Mutations in a nanobody directed at an SCP domain-containing protein

The target is an SCP domain-containing protein from Cellulomonas triticagri.

Target sequence: MQAYGVGGLGAAVNAARANAGLPALSVSGSSNLQDHAAAMAAAGSIWHGGSDHIVGWVQPVSDSQMIQAYLNSPGHRAWILKEGKSSVSIGAVTINGRLYTAMRFS

Starting nanobody, numbered sequentially along the chain: QVQLVESGGGSVQAGGSLRLSCAASGSTFSILTMGWFRQAPGKEREGVAALNVRGGGTYYANSVKGRFTVSLDNAKNTVYLQMNSLKPEDTALYYCAAHRNRNGIEPEPDDMEYWGQGTQVTVSA

Modelled complex:
């Protein structure tokens, strides 16, 4: 299992926001979200680390496919496109060609 | 056209176990995610557990993680929910649901294309 860089994921979030006419978010990593993504990857299962998290995986590993999977789900899309947020924190890992992510909007 | 049929609901005392089944029939080759939702009186329908039928990944709501296990019998197109250490707050109408999207995200009601009729689970103190 390997830590995965969050910059591309953040850029894909901000591309979706720009297409919806929304301001870009500040993108950062988070050790708590990184640990959560690692726990999910190790278990082969996903669950929320908190009420303001979205979590998921995609295979093959792709920043754009991960964000598109979230956008195709109305509830997850609502988090990505939420007004009044200024930042997104991301944790991400890869294992066996699968990308696991956890994201928190604040 | 896909039909989902739940079974295995019933009444049990707190601490007990139940196993729900959801048999899928019809044009099932396109189904990639199957899962369980529940709705208690006065509450919104919530995702409980789900799995990807071709990728092996699972999802669990935090309220059931460690107590419930979702599994698949590929040969029968049947998904199971093993519910252990049941609590009164698990009382709800449990629904099987399915969709064609191969996503590894939390299952939400608006994502689902097919629904079963629901089976009642009642857990008494």
């Amino acid at each position: 299992m390997q830590a995965y860089g969050v910059g591309g994921l953040g850029a894909a979030v901000n591309a979706a926001r720009a297409n919806a006419g929304l301001p870009a978010l500040s993108v950062s990593g988070s050790s708590n979200l990184q640990d959560h993504a690692a726990a999910m990857a190790a278990a082969g299962s996903i669950w929320h680390g908190g009420s303001d998290h979205i979590v998921g995986w995609v295979q093959p590993v792709s920043d754009s496919q991960m964000i598109q999977a979230y956008l195709n789900s109305p509830g997850h899309r609502a988090w990505i496109l939420k007004e009044g947020k200024s930042s997104v924190s991301i944790g991400a890992v890869t294992i066996n060609g699968r990308l696991y992510t956890a994201m928190r909007f604040s | 056209q896909v039909q989902l049929v739940e079974s295995g609901g019933g009444s049990v005392q707190a601490g007990g176990s139940l196993r729900l089944s959801c048999a899928a029939s019809g044009s099932t080759f396109s189904i990639l995610t199957m899962g369980w939702f529940r709705q208690a009186p006065g509450k919104e329908r919530e995702g409980v557990a789900a799995l990807n039928v071709r990728g092996g990944g699972t999802y669990y709501a935090n309220s059931v993680k460690g107590r419930f296990t979702v599994s698949l019998d590929n040969a029968k197109n049947t998904v199971y929910l093993q519910m252990n250490s049941l609590k009164p707050e698990d009382t709800a109408l449990y629904y099987c649901a399915a969709h064609r999207n191969r996503n590894g995200i939390e299952p939400e009601p608006d994502d689902m294309e097919y629904w079963g009729q629901g089976t009642q689970v009642t857990v008494s103190a």

Every structure and binding outcome below is computed, and none has been measured.

1. With binder threonine 58 to leucine, arginine 102 to tyrosine and glutamate 106 to asparagine in place, the nanobody is predicted to bind far worse. Thr58 in CDR2 hydrogen-bonds to target Gly44, Ser45 and Ile46, and Glu106 in CDR3 to target His48, while Arg102 only grazes target Gln59. Losing the threonine hydroxyl or glutamate carboxylate may matter, but the mutant cannot be placed reliably and the causes are inseparable.

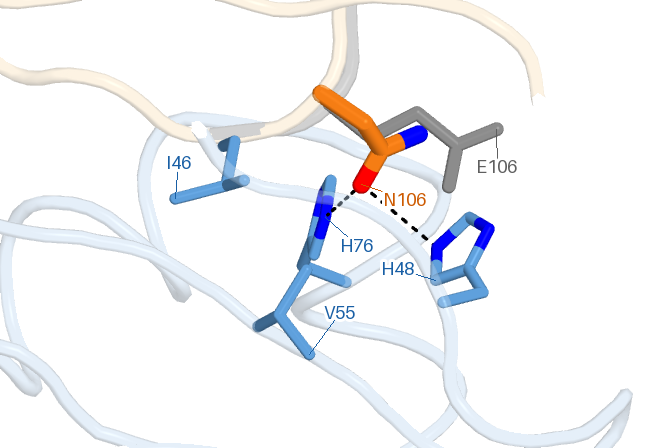
Binder glutamate 106 to asparagine near target Ile46, His48, Val55 and His76, with the old side chain gray, the new one orange and target residues blue. Here and below, any dashes link polar atoms that lie close in one sampled model; the text counts only contacts that most of the models share.

2. Once binder glycine 104 to leucine is introduced in CDR3, the modelled interaction persists essentially unaltered. The backbone hydrogen bond to target Trp57 survives, and the new side chain rests against target Ile46 and Trp57. There seems to be room for leucine but no reward, and Gly104 stays.

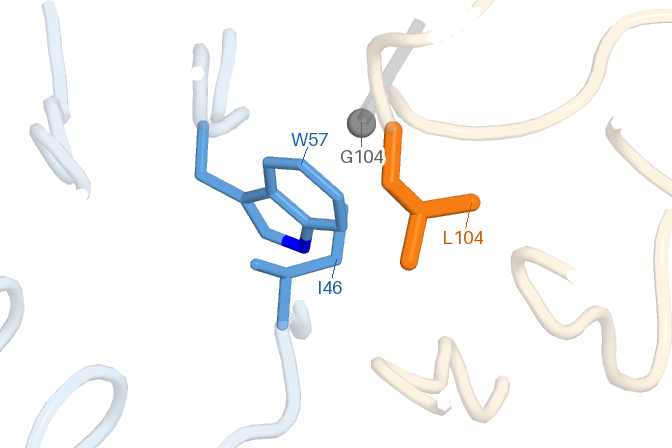
Binder glycine 104 to leucine beside target Ile46 and Trp57.

3. If binder glycine 56 to tyrosine and isoleucine 105 to leucine were made, predicted binding would be compromised. Leu105 meets target Tyr70 and His76, as isoleucine does. Tyr56 lies against target Trp57 and Arg98 and bonds to the latter through its backbone, while binder Gly55 loses its own bond to that arginine. The ring may disturb CDR2, and neither mutation is kept.

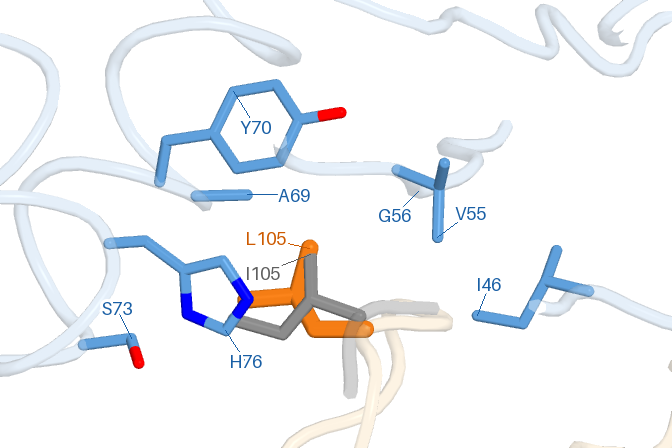
Binder isoleucine 105 to leucine among target Ile46, Ala69, Tyr70 and His76.

4. Taken together, binder glycine 56 to proline and aspartate 111 to arginine appear to disfavor predicted binding strongly. No dependable complex emerges. Proline restricts a flexible CDR2 backbone, while arginine reverses the charge of a side chain that hydrogen-bonds to target Ser73, so either could be responsible.

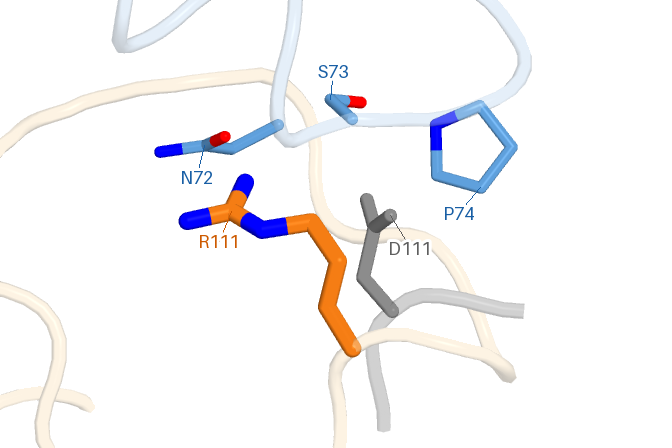
Binder aspartate 111 to arginine near target Asn72, Ser73 and Pro74.

5. With binder glycine 55 to alanine and isoleucine 105 to leucine in place, the nanobody is expected to bind far better. Ala55 retains the backbone bond to target Arg98 and adds contact with target Trp57, and binder Tyr59 now reaches target Trp47. Leu105 still adjoins target Tyr70 and His76. A methyl group against tryptophan and a better-fitting aliphatic shape could both contribute. This mutant becomes the incumbent, the design against which the next is judged.

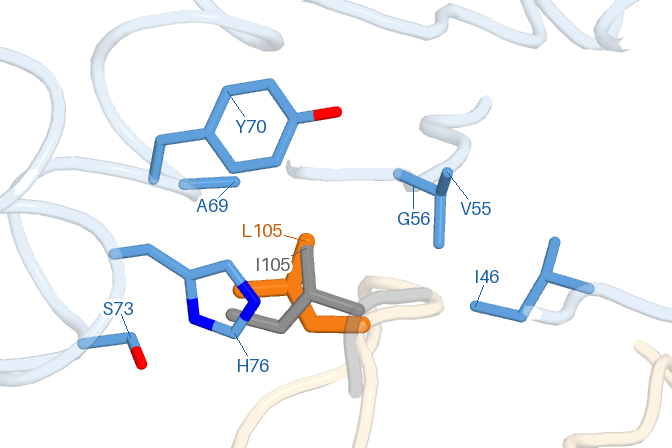
Binder isoleucine 105 to leucine, with target Val55, Tyr70, Ser73 and His76 nearby.

6. Once binder leucine 105 to threonine and glutamate 106 to glycine are introduced, the computed interaction weakens greatly. Thr105 touches target Ala69, Tyr70 and His76 but offers less nonpolar surface. Gly106 forfeits the hydrogen bond to target His48, and binder Glu108 loses its bond to target Ser73. New contacts from binder Tyr59 and Asn103 apparently cannot compensate, and the incumbent stands.

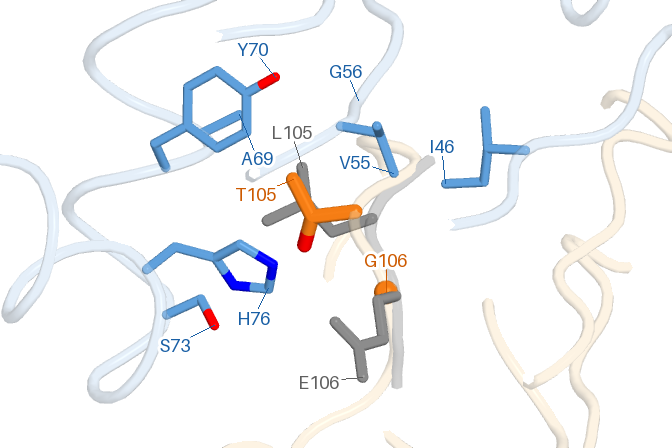
Binder leucine 105 to threonine and glutamate 106 to glycine near target Ile46, Tyr70 and His76.

7. If binder leucine 32 to asparagine, arginine 102 to proline and asparagine 103 to tyrosine were made, predicted binding would improve. Tyr103 extends the contact with target Ala69 to Asn72, and binder Gly56 gains a backbone bond to target Arg98, although binder Tyr59 loses target Trp47 and Glu106 sits less closely against target His48. Pro102 hardly meets the target but may stiffen CDR3, while position 32 in CDR1 has no lasting contact before or after. All three pass into the incumbent, their individual contributions unknown.

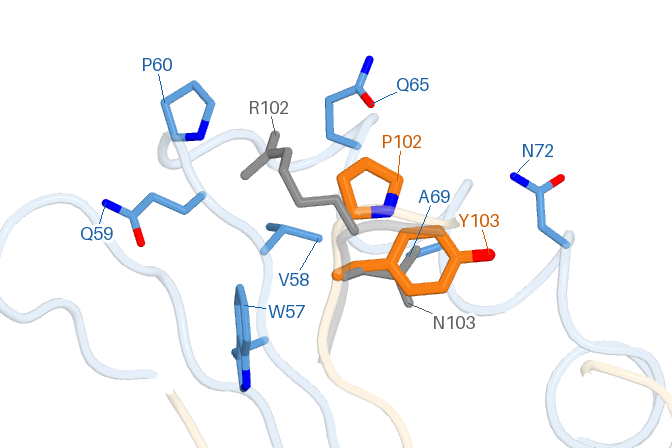
Binder asparagine 103 to tyrosine and arginine 102 to proline near target Trp57, Val58, Ala69 and Asn72.

8. In combination, binder tyrosine 59 to lysine and leucine 105 to valine appear to disfavor predicted binding severely. The mutant finds no trustworthy position on the target. Lysine replaces a ring lying against target Ile46, and valine shortens the side chain facing target Tyr70 and His76, so two nonpolar contacts are put at risk together.

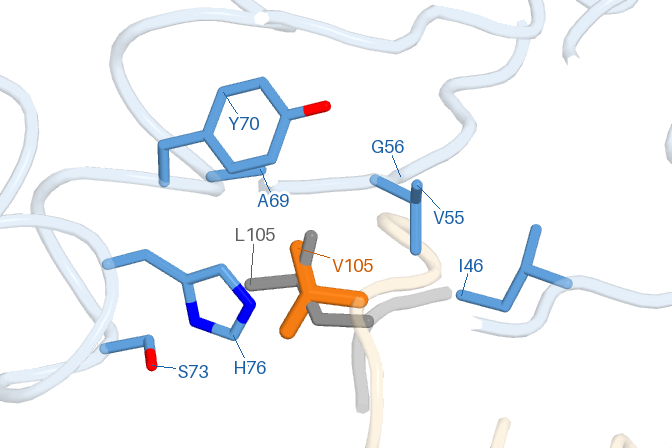
Binder leucine 105 to valine amid target Ile46, Ala69, Tyr70 and His76.

9. With binder tyrosine 59 to phenylalanine in place, the nanobody is predicted to bind about as well as the incumbent. Phe59 preserves the contact with target Ile46 and also touches Trp47. The hydroxyl thus seems dispensable, but removing it brings no clear gain and Tyr59 remains.

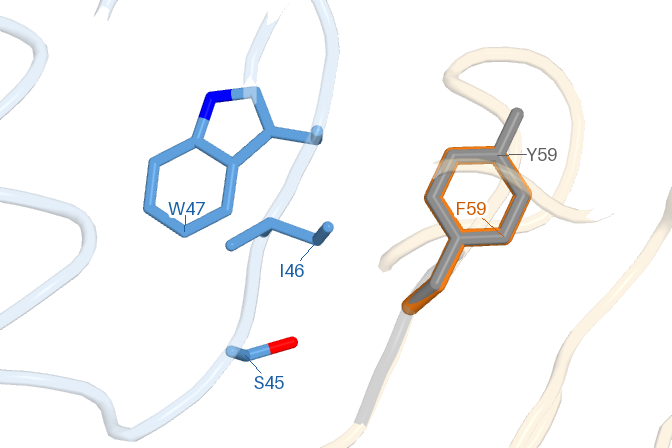
Binder tyrosine 59 to phenylalanine beside target Ser45, Ile46 and Trp47.

10. Once binder tyrosine 59 to lysine is introduced alone, the modelled interaction weakens drastically. The binding arrangement is again uncertain, so lysine would suffice to explain mutant 8, leaving the effect of Val105 unresolved. Since phenylalanine is tolerated, a flexible, charged chain is probably a poor substitute for a ring against target Ile46.

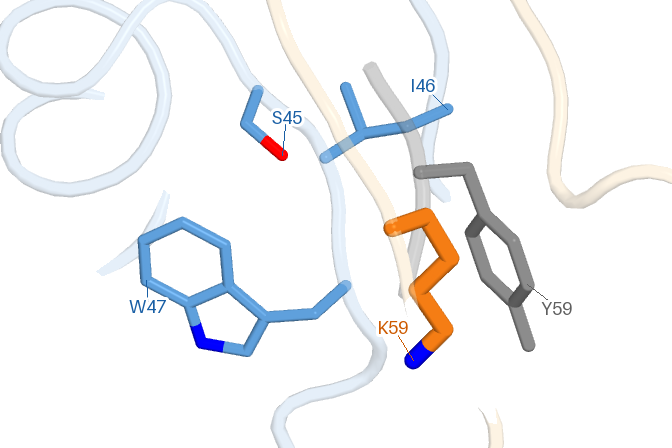
Binder tyrosine 59 to lysine next to target Ser45, Ile46 and Trp47.

11. If binder glycine 56 to arginine, threonine 58 to alanine and tyrosine 103 to asparagine were made, predicted binding would suffer. Ala58 keeps the backbone pairing with target Gly44 and Ile46 but loses the hydrogen bonds to Ser45. Arg56 retains the backbone bond to target Arg98 while bringing like charges close, and Asn103 trades target Asn72 for Val58. Any of these could contribute, and all are discarded.

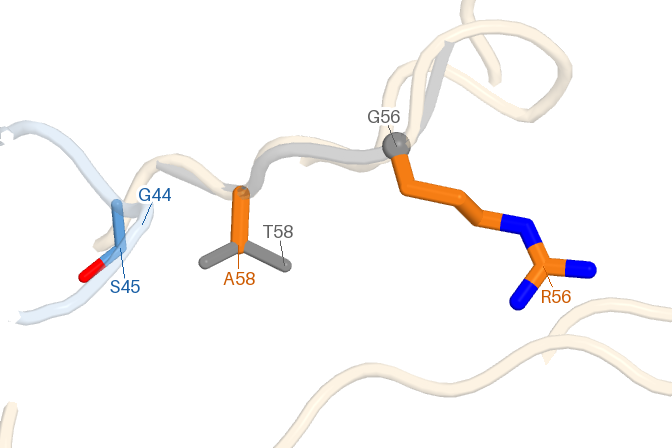
Binder threonine 58 to alanine and glycine 56 to arginine, with target Gly44 and Ser45.

12. As a pair, binder alanine 55 to tryptophan and leucine 105 to isoleucine appear to disfavor predicted binding heavily. Trp55 holds the backbone bond to target Arg98 but, despite its size, loses alanine's contact with target Trp57. Ile105 meets the same target residues as leucine. Both gains in shape proposed for mutant 5 may be undone, though which matters more remains open.

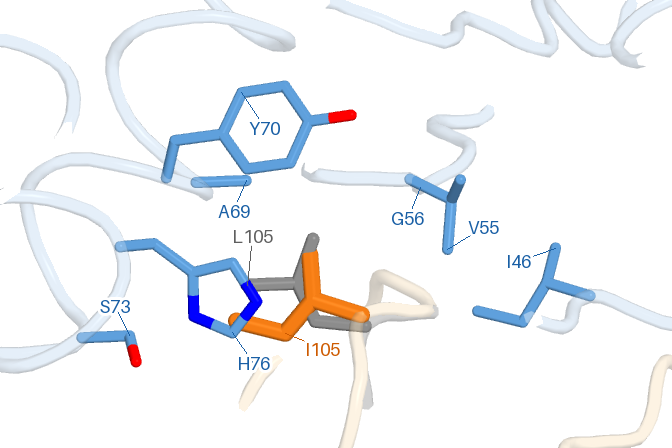
Binder leucine 105 to isoleucine near target Ala69, Tyr70 and His76.

13. With binder glycine 57 to asparagine in place, the nanobody is expected to bind worse. Where glycine only skims the surface, Asn57 hydrogen-bonds to the backbone of target Gly44 and to target Tyr100, and touches target Trp57. However, binder Ala55 and Gly56 both lose their backbone bonds to target Arg98. The side chain seems to displace CDR2 at a cost exceeding its new contacts, so glycine is retained.

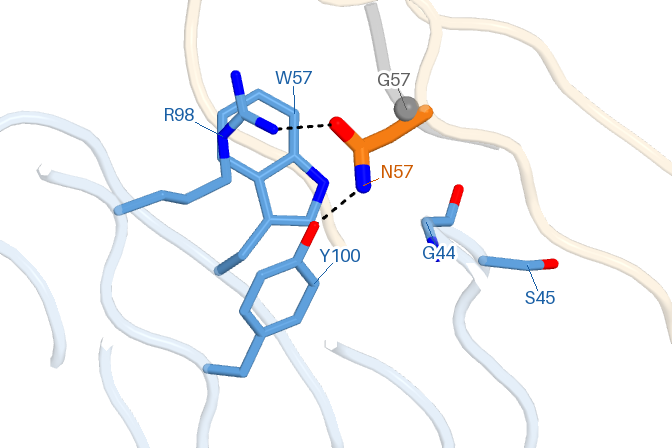
Binder glycine 57 to asparagine among target Gly44, Trp57, Arg98 and Tyr100.

14. Once binder histidine 99 to asparagine is introduced, the computed interaction strengthens. Neither side chain makes a persistent target contact, yet binder Tyr103 now reaches target Val58 and Glu106 settles back against target His48. The effect is presumably indirect, perhaps through the conformation of CDR3, and this mutant becomes the incumbent.

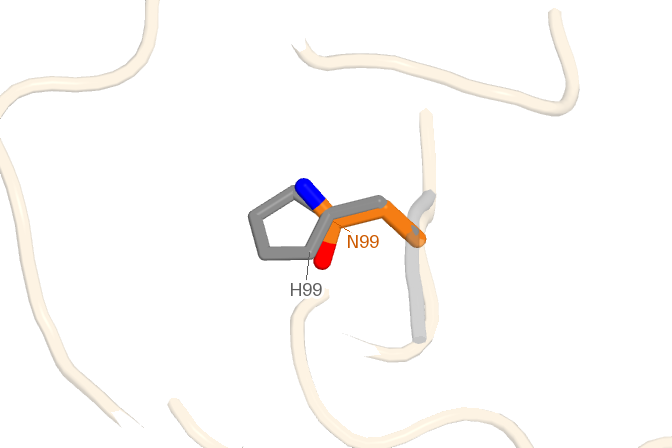
Binder histidine 99 to asparagine, with no target residue close enough to be drawn.

15. If binder glycine 57 to leucine and aspartate 111 to glycine were made, predicted binding would be impaired. Leu57 lies against target Gly44, Trp57 and Arg98, but binder residues 55 and 56 lose their bonds to Arg98, as they do with Asn57. Gly111 gives up the bond to target Ser73, and binder Glu108 loses some contact with target Gly75. Both loops may pay a price, and the incumbent is unchanged.

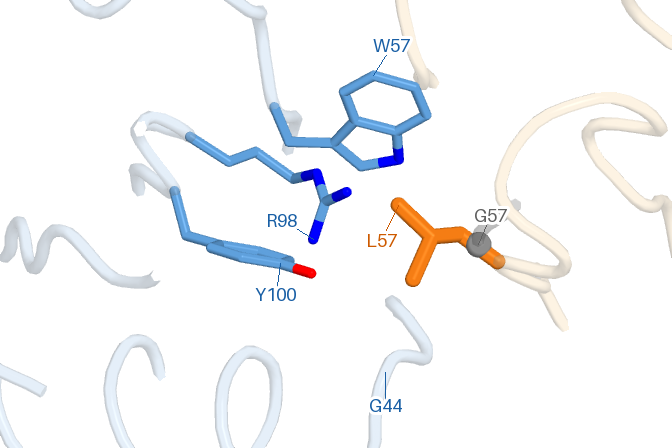
Binder glycine 57 to leucine near target Gly44, Trp57, Arg98 and Tyr100.

16. Taken on its own, binder glycine 56 to serine appears neutral for predicted binding. The bond to target Arg98 comes from the backbone and is preserved. A small side chain seems to fit without adding anything, and Gly56 stays.

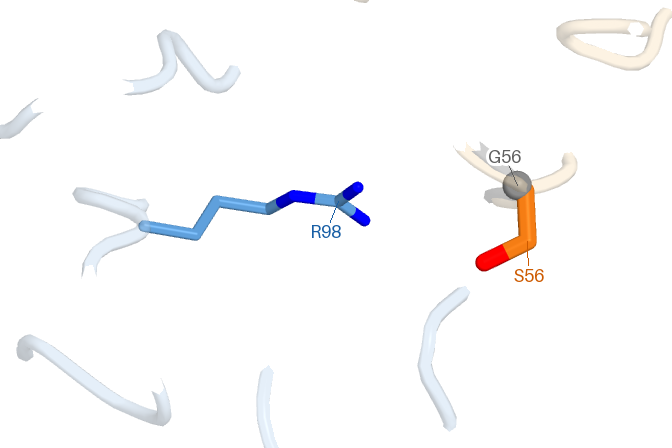
Binder glycine 56 to serine beside target Arg98.

The best design overall is mutant 14, which carries Asn32, Ala55, Asn99, Pro102, Tyr103 and Leu105. Its interface is modelled with confidence, and it is predicted to bind far better than the starting nanobody.

Final sequence: QVQLVESGGGSVQAGGSLRLSCAASGSTFSINTMGWFRQAPGKEREGVAALNVRAGGTYYANSVKGRFTVSLDNAKNTVYLQMNSLKPEDTALYYCAANRNPYGLEPEPDDMEYWGQGTQVTVSA

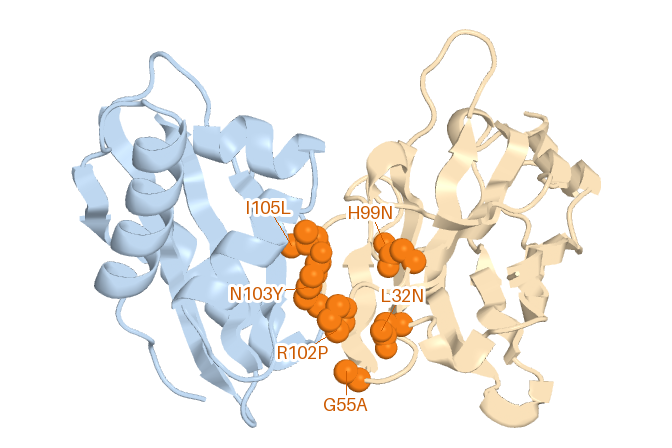
The whole final complex, with the target pale blue, the binder pale orange and side chains that differ from the start as orange spheres.

The predictions favor a compact CDR2 whose backbone can reach target Arg98, with alanine at binder position 55, glycine or serine at 56 and glycine at 57. Along target residues 44 to 48, they favor backbone pairing from binder Thr58 and Tyr60, a hydroxyl at 58 for target Ser45, and an aromatic ring at 59 against target Ile46.

In CDR3, the favored arrangement pairs the backbone of residue 104 with target Trp57, sets Tyr103 against target Val58 and Ala69, and places Leu105 against target Tyr70 and His76. Acidic side chains at binder positions 106, 108 and 111 supply hydrogen bonds to target His48, Ser73 and Gly75, and asparagine is preferred to histidine at 99. The clearest changes to avoid are lysine at binder position 59 and asparagine at 57. Bulk at 55 to 57, proline at 56, shorter side chains at 105 and loss of Thr58, Glu106 or Asp111 also accompany poorer predictions, although that evidence comes mostly from combined mutations.